Student: What is the target, and where does the binder sit?

Tutor: It is a stage 0 sporulation protein A homolog from Lachnospiraceae, possibly only part of the protein. The binder, a nanobody, sits on a surface of helices, strands and loops. Every structure and binding effect here is computed, and none is measured.

Student: These are the sequences, numbered sequentially rather than by an antibody scheme.

Target: MHEIKSPFLILMEEQSYLAQSLESAFEKQNVKVKIVTIAEASSIVISEKPSGYLICTSPELLKKAVSVKVMVDQAIKNKTPVFIMGNIDELELLWETLPQQMVMDVFTRPITVGDMVDNVCTQMNDFYQLKKRTILAVDDSGIILRKIKALLEDTYQVVLANSGAMAIKYLTLNTPDLILLDYAMPIVDGSQIMQMLREDPEFHHIPIIFLTGKNDAETVKNVMSLKPDGYLLKSMNPQKLHAAIDDFFASRGK

Starting binder: QVQLVESGGGLVQPGGSLRLSCVASGFTGPINRANWFRQAPGKEREFVAGVRVFFDITYYADSVKGRFTVSRDDAKNTVYLQMNSLKPEDTGVYYCKRKDIGSLEYLWGQGTQVTVSS

In silico complex, binder last:
């Protein structure tokens, strides 16, 4: 729900009877859409990042095929899915300017609007699932790990490690986008793991947020002396914990 | 009308390598997405590896991560699975499941046998 606040843009250079059908079909999928021209889309891209594009071909759009290619180039730079719908003649002309492998998919009319929108939404959901940021959660408690996974897996790929050794083994083959690291663990504690990661040129850039069960001033002081990327309490309200992680990623995506 | 043909399977010793190919016959659009699956005797078909061509996003089952690599040659309309450090557990029939741009449906190949045995 929160992940798709950016609009999905439907690009039409000509008025089309399909506009209402498209809006209705996307609304049924809980996708917020805006029907725009190329010029309107350019203004929106400056102020906000669209979640995706559906380009509807027409004779007027083909007159602006170079502008369409520029927009698609920008969408690719922003890792934004682009779909195209049109009749075969219009699509063949568009390919003279825009290589079809630059877009995620193409739909040739005639096609049922509902089927096309279902397909677009399925591919968008799958793409954003595959693009999901990965969180490595490290904690010696299986109960805590399962709670963390249940809380975060709707938005993130969550990988669990119940020891420092398991975490290191994962890191030899993978690079997560964030490590949630229990501070107090037996044998090899969180501070030792962080020191090892910070000393390794391959891993020293991976963000680390400490989780702690203790909220006393001495614990906070000790954790913060390690200069982590963040610090969270295991006892915090689950929705606030999720929000803190969301905010962390949002601030770094700038 | 379009058919997928896998090739490159065979018998190999543990630690060996194979490269599988998945080629579409007939007229198709460019590749949208390709997945490799495998099925060992008496077991269910399982996902192995895949690619979404948009942004070249590759993804792998944990059991093959670091050993297998998906790649493609768009000019030849071909998807590859490079399999290194093969184990007896990798034995099975490998299938390509693929969707091309402009197609609404995925296609399956007939499969190619991979046997890892000393």
């Amino acid at each position: 729900m929160h992940e798709i606040k950016s609009p999905f843009l439907i690009l039409m250079e000509e008025q089309s009877y399909l506009a209402q059908s498209l809006e209705s079909a996307f609304e049924k999928q809980n996708v917020k859409v805006k029907i725009v021209t190329i010029a309107e889309a350019s203004s929106i891209v400056i102020s906000e990042k669209p979640s995706g594009y559906l380009i509807c071909t027409s004779p007027e759009l083909l007159k602006k095929a170079v502008s369409v290619k520029v927009m698609v180039d920008q969408a690719i730079k922003n890792k934004t899915p682009v779909f195209i719908m049109g009749n075969i003649d219009e699509l063949e002309l568009l390919w003279e300017t825009l290589p079809q492998q630059m877009v995620m998919d193409v739909f040739t009319r005639p096609i049922t609007v509902g089927d096309m929108v279902d397909n677009v939404c399925t591919q968008m959901n799958d793409f954003y699932q595959l693009k999901k940021r990965t969180i490595l959660a490290v904690d010696d408690s299986g109960i805590i790990l399962r709670k963390i996974k249940a809380l975060l897996e709707d938005t993130y790929q969550v990988v669990l490690a119940n020891s420092g050794a398991m975490a290191i083994k994962y890191l030899t083959l993978n690079t997560p986008d964030l490590i949630l690291l229990d501070y107090a663990m037996p044998i090899v504690d969180g501070s030792q793991i962080m020191q090892m990661l910070r000393e390794d040129p391959e891993f020293h850039h991976i963000p680390i947020i400490f989780l702690t069960g203790k909220n006393d001033a001495e614990t906070v002081k000790n954790v913060m002396s390690l200069k982590p990327d963040g610090y969270l309490l295991k006892s915090m309200n689950p929705q606030k914990l999720h929000a803190a992680i969301d905010d962390f990623f949002a601030s770094r995506g700038k | 009308q379009v058919q997928l043909v896998e090739s490159g399977g065979g018998l190999v010793q543990p630690g060996g390598s194979l490269r599988l190919s998945c080629v579409a016959s007939g007229f198709t659009g460019p590749i949208n997405r390709a997945n490799w699956f495998r099925q060992a005797p008496g077991k269910e078909r399982e996902f192995v590896a895949g690619v979404r061509v948009f942004f070249d996003i590759t993804y792998y089952a944990d059991s093959v991560k670091g050993r297998f690599t998906v790649s493609r040659d768009d000019a030849k309309n071909t998807v590859y699975l490079q399999m290194n450090s093969l184990k007896p557990e990798d034995t099975g029939v490998y299938y390509c499941k693929r969707k091309d741009i402009g197609s609404l449906e995925y296609l399956w190949g007939q499969g190619t046998q991979v046997t890892v045995s000393s």

Is it true that the binder replacements Pro30→Thr and Ile57→Met would leave binding unaffected?

Tutor: No, predicted binding drops. Originally, Pro30 in CDR1 rests against target Gln101, and Ile57 in CDR2 against target Phe127 and Leu130. The candidate has no reliable pose, so neither replacement can be singled out. The starting design remains the baseline.

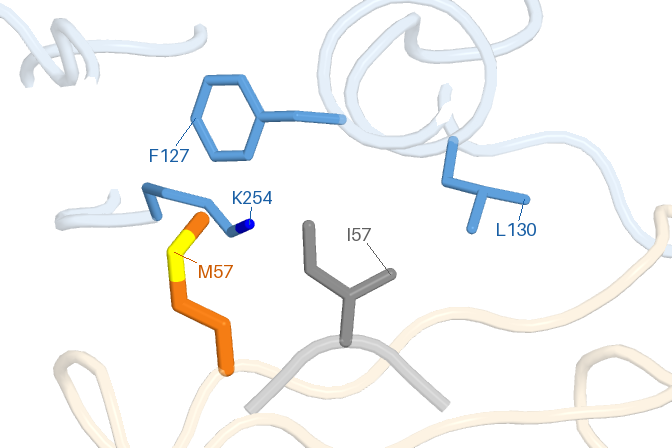
Ile57→Met near target Phe127 and Leu130, with the old side chain gray, the new one orange and target residues blue. Throughout, dashed lines are the polar contacts of just the one model drawn; only those that persist from model to model count as bonds in the text.

Student: What does Arg52→Phe do to the strength of the complex?

Tutor: It strengthens it greatly in the prediction. Arg52, in CDR2, lies against target Met104 and Phe127 and forms a salt bridge with Asp126. Phenylalanine gives up that bridge but packs against all three, plus Gln123. An aromatic ring probably suits these partly hydrophobic surroundings better than a charge. This becomes the baseline.

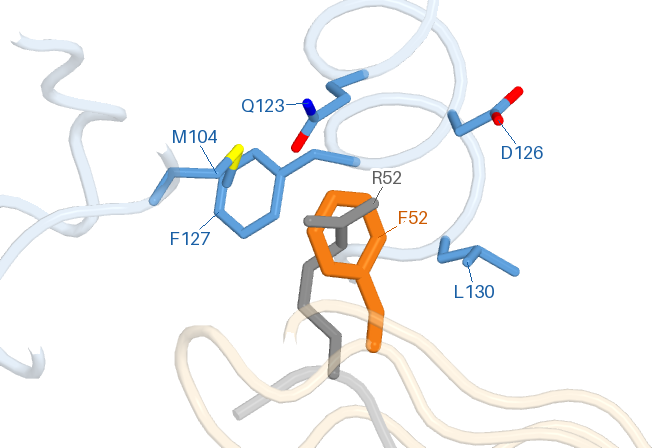
Arg52→Phe among target Met104, Gln123, Asp126 and Phe127.

Student: Do Pro30→Ser and Asn32→Leu reduce affinity?

Tutor: Yes, predicted affinity decreases. Ser30 loses proline's contacts with target Gln100 and Gln101. Asn32, also in CDR1, hydrogen-bonds to target Gln123 and the Met104 backbone, whereas leucine only leans on Asp105. Its side chain cannot make those bonds, which may explain the loss, though either replacement could contribute. The baseline stays.

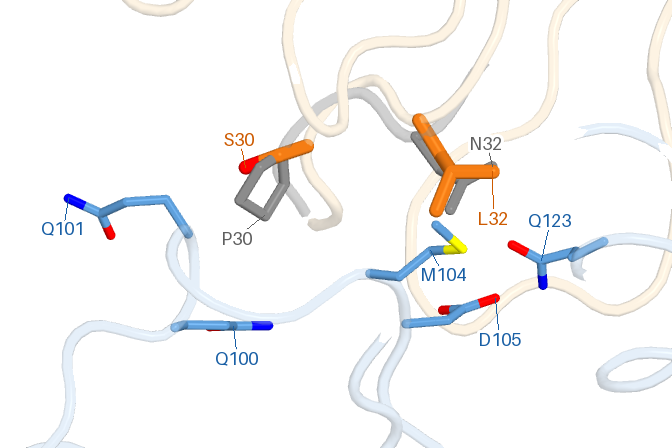
Asn32→Leu and Pro30→Ser near target Gln100, Gln101, Met104, Asp105 and Gln123.

Student: What's the verdict on Arg33→Tyr?

Tutor: Unfavorable, with weaker predicted binding. This CDR1 arginine forms a salt bridge with target Asp126. Tyrosine substitutes a hydrogen bond and packs against Gln123, but the binder shifts, and its Pro30 and Phe52 lose contacts. Perhaps the rigid ring is hard to accommodate here. We keep Arg33.

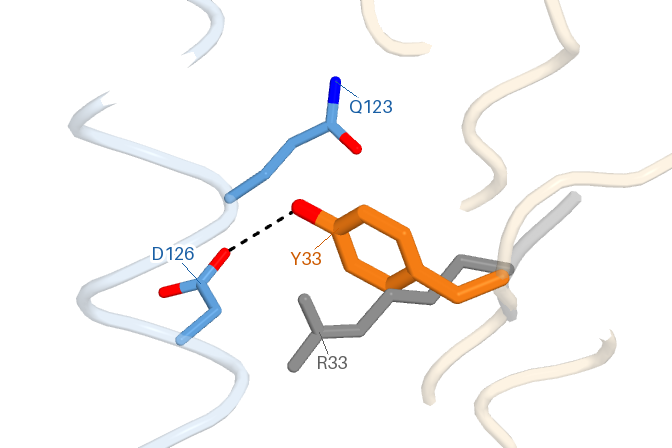
Arg33→Tyr beside target Gln123 and Asp126.

Student: Describe the change in predicted affinity from Arg33→Ser with Phe55→Leu.

Tutor: It rises. Ser33 makes no lasting target contact, so the Asp126 salt bridge is dispensable in this combination. In CDR2, Leu55 keeps phenylalanine's contacts with target Ile76 and Lys79 but loses Phe127. The binder shifts, bringing its Phe47 onto target Leu130, Phe54 onto Met102, and Asp62 into a hydrogen bond with Thr134. Smaller side chains may let it settle better, but the credit cannot be divided. Both enter the baseline.

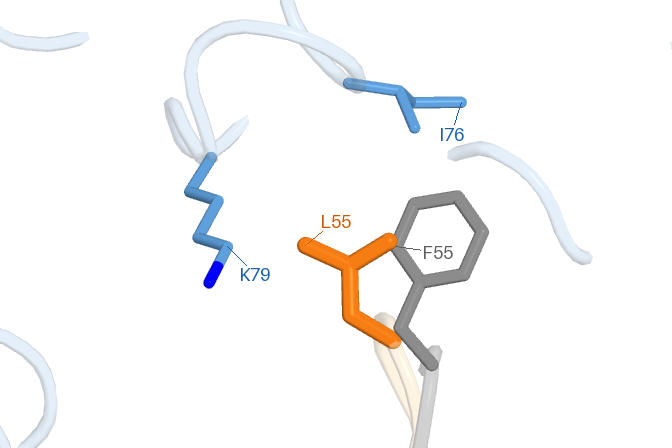
Phe55→Leu beside target Ile76 and Lys79.

Student: Do Ile57→Arg and Glu105→Asp make this a weaker binder?

Tutor: No, a stronger one, as modelled. Ile57 only packs against target Phe127. Arginine keeps that contact and adds hydrogen bonds to the Phe127 backbone and Gln129, while binder Tyr59 moves from target Leu130 to Asp126 and Gln129. The binder's position 105, in CDR3, has no steady contact either way. Arginine's long, polar-tipped side chain is thus the likelier cause, though it is not isolated. Both are carried forward.

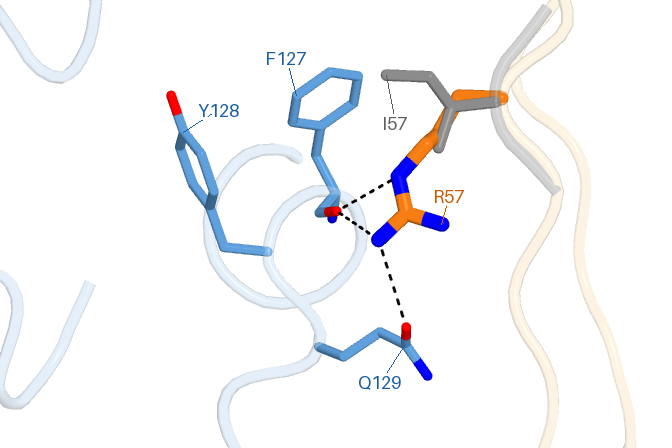
Ile57→Arg beside target Phe127, Tyr128 and Gln129.

Student: Is it true that Leu104→Ile would leave binding unaffected?

Tutor: Yes, essentially unaffected in the prediction. This CDR3 leucine touches target Phe107, Ile111, Asp115 and Asn119, while isoleucine keeps only Asp115. The contacts don't explain why that costs so little. The baseline retains leucine.

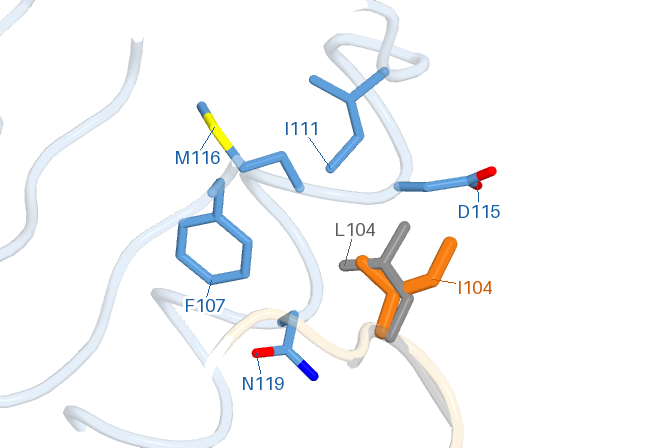
Leu104→Ile near target Phe107, Ile111, Asp115 and Asn119.

Student: What does Lys99→His do to the strength of the complex?

Tutor: It is predicted to weaken it sharply. Lys99, in CDR3, forms a salt bridge with target Asp105 and packs against Gln123. Histidine, shorter and mostly uncharged, hydrogen-bonds to Asn119 instead. Neighboring binder residues gain contacts, but Asn32 loses its bond to target Met104, and Arg57 and Tyr60 lose theirs to Gln129. The charge pair probably anchors the wider interface. Lysine stays.

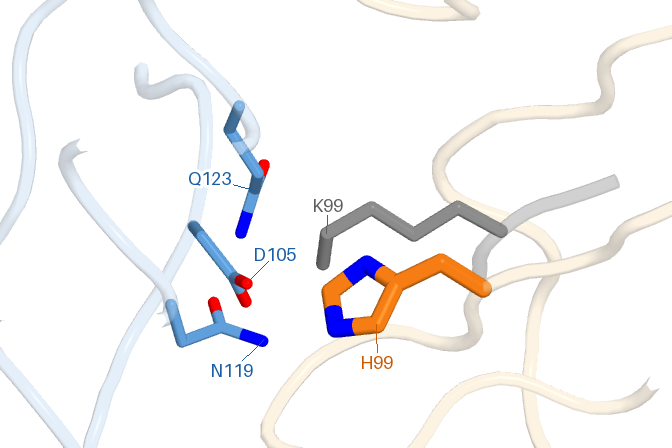
Lys99→His near target Asp105, Asn119 and Gln123.

Student: Does Gly102→Arg reduce affinity?

Tutor: Yes, predicted affinity falls steeply. This CDR3 glycine uses its backbone to hydrogen-bond with target Asp105 and the backbone of Val106. With arginine, no dependable pose emerges. Such a close approach to a target strand may leave no room for a large side chain, or may need glycine's flexibility. The baseline stands.

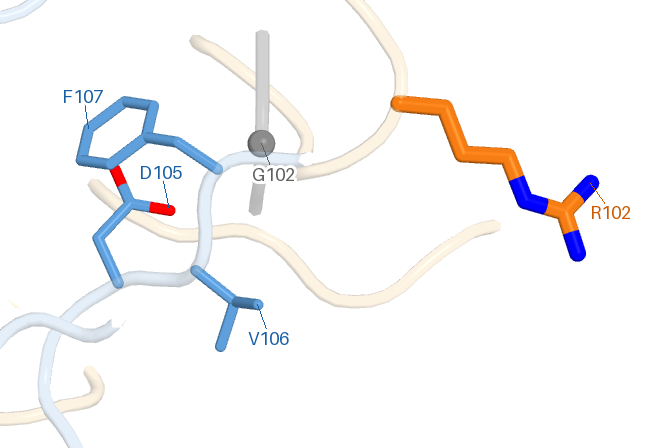
Gly102→Arg beside target Asp105, Val106 and Phe107.

Student: What's the verdict on Arg57→Leu with Tyr106→Gln?

Tutor: Unfavorable, as computed binding weakens. Leu57 still touches target Phe127 but lacks arginine's hydrogen bonds. Tyr106, in CDR3, only grazes target Asn119, Thr122 and Gln123, and glutamine makes no steady contact. The pose also shifts. This fits a role for arginine's polar tip, although position 106 may contribute. Neither is kept.

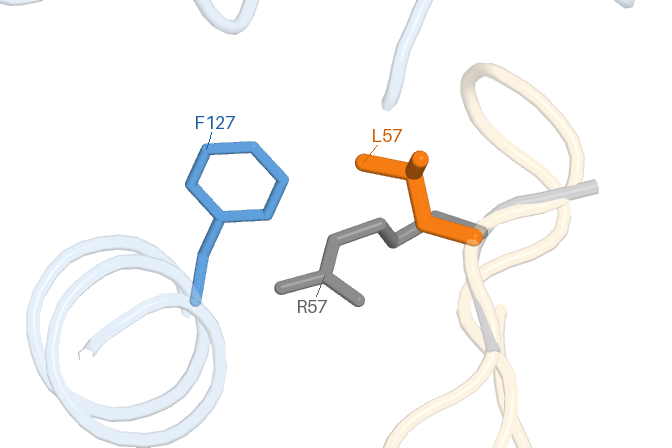
Arg57→Leu beside target Phe127.

Student: Describe the change in predicted affinity from Asn32→Ala with Tyr106→Trp.

Tutor: It falls a long way, and the pose is too uncertain to read contacts from. Alanine cannot make Asn32's bonds to target Met104 and Gln123, while tryptophan adds bulk where tyrosine only brushes the target. Either could be responsible, so the baseline is unchanged.

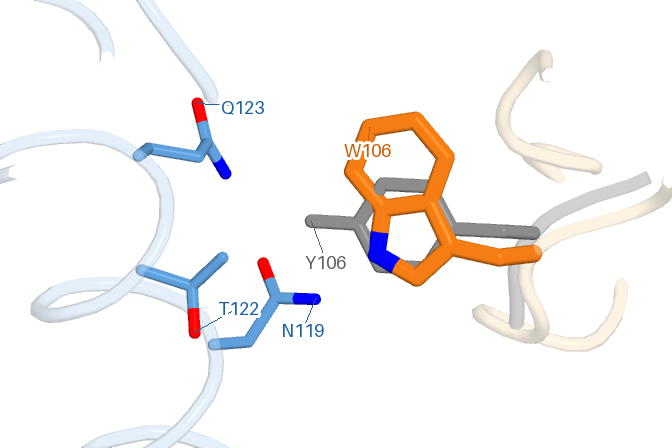
Tyr106→Trp near target Asn119, Thr122 and Gln123.

Student: Do Tyr59→Glu and Ile101→Asn make this a weaker binder?

Tutor: Yes, much weaker by prediction, with no trustworthy pose. Tyr59, in CDR2, rests against target Asp126 and Gln129, so glutamate could set one negative charge beside another. Ile101, in CDR3, lightly touches target Gln100, Met104, Asp105 and Val106, and asparagine would make that spot polar. Their effects cannot be separated, and neither is adopted.

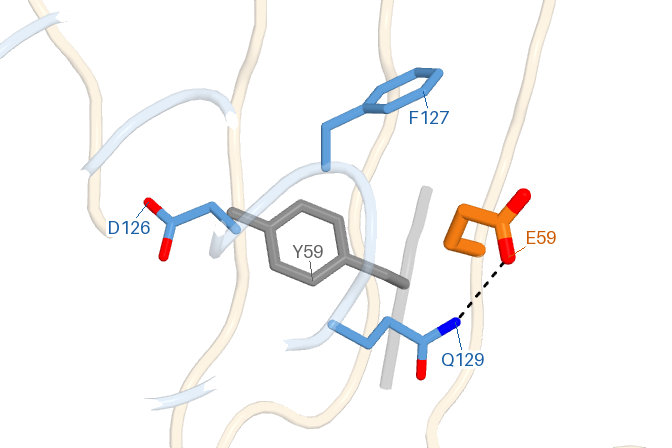
Tyr59→Glu near target Asp126, Phe127 and Gln129.

Student: Is it true that Phe52→Trp with Arg57→Leu would leave binding unaffected?

Tutor: No, binding is expected to drop. Trp52 keeps target Met104 and Phe127 and reaches Leu130, but loses Gln123 and Asp126. In the shifted pose, Leu57 holds none of arginine's contacts, and binder Asn32 loses its bond to Gln123. Leu57 also appears in an earlier weaker candidate, so tryptophan may not be the cause. The baseline stays.

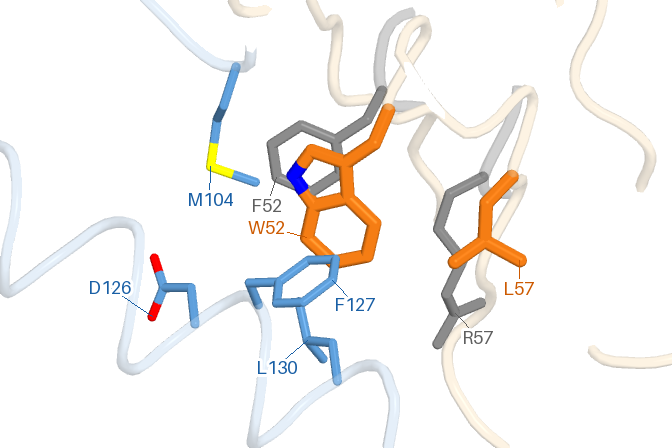
Phe52→Trp and Arg57→Leu near target Met104, Asp126, Phe127 and Leu130.

Student: What do Asn32→Asp and Phe52→Ile do to the strength of the complex?

Tutor: They weaken it severely in the prediction, leaving no credible pose. Aspartate lacks the amide hydrogens that asparagine can offer the target's Met104 backbone, and brings negative charge near target Asp105. Isoleucine removes the ring lying against Met104 and Phe127. Either might explain the result, and neither is kept.

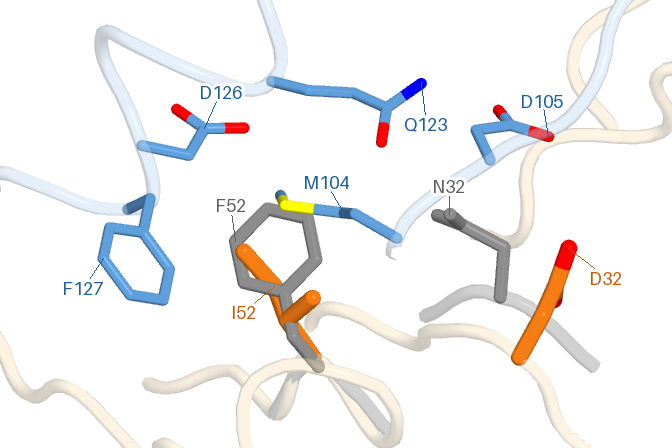
Phe52→Ile and Asn32→Asp near target Met104, Asp105, Gln123, Asp126 and Phe127.

Student: Which design is best overall?

Tutor: The one carrying Arg33→Ser, Arg52→Phe, Phe55→Leu, Ile57→Arg and Glu105→Asp. It is predicted to bind far better than the start, with a confidently modelled interface.

Its sequence is: QVQLVESGGGLVQPGGSLRLSCVASGFTGPINSANWFRQAPGKEREFVAGVFVFLDRTYYADSVKGRFTVSRDDAKNTVYLQMNSLKPEDTGVYYCKRKDIGSLDYLWGQGTQVTVSS

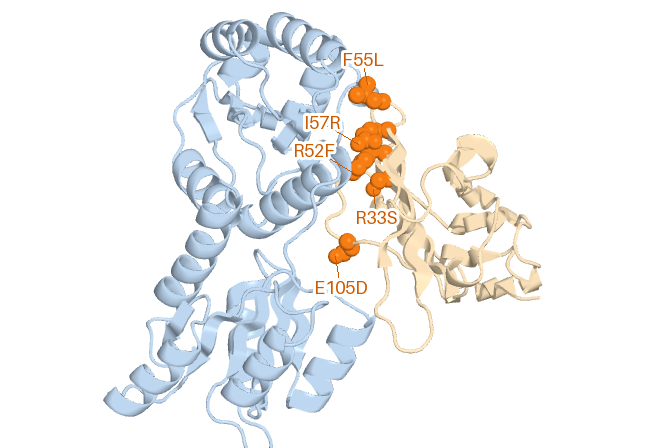
The whole final complex, with the target pale blue, the binder pale orange and side chains that differ from the start as orange spheres.

Student: So what does this target want from a binder?

Tutor: The predictions favor aromatic packing around target Met104 and Phe127, supplied by binder Phe52 and by Phe54, which is never varied. Around that, they favor positively charged Lys99 facing target Asp105, and Gly102 close against the strand. They also favor Asn32 bonding to target Met104 and Gln123, and Arg57 bonding to Phe127 and Gln129, although both rest on paired replacements. Small Ser33 with hydrophobic Leu55 works well, and binder position 104 accepts leucine or isoleucine.

On the binder, the predictions argue against tyrosine at 33, histidine at 99 and arginine at 102. More tentatively, they discourage losing the amide at 32, leucine at 57 and negative charge at 59.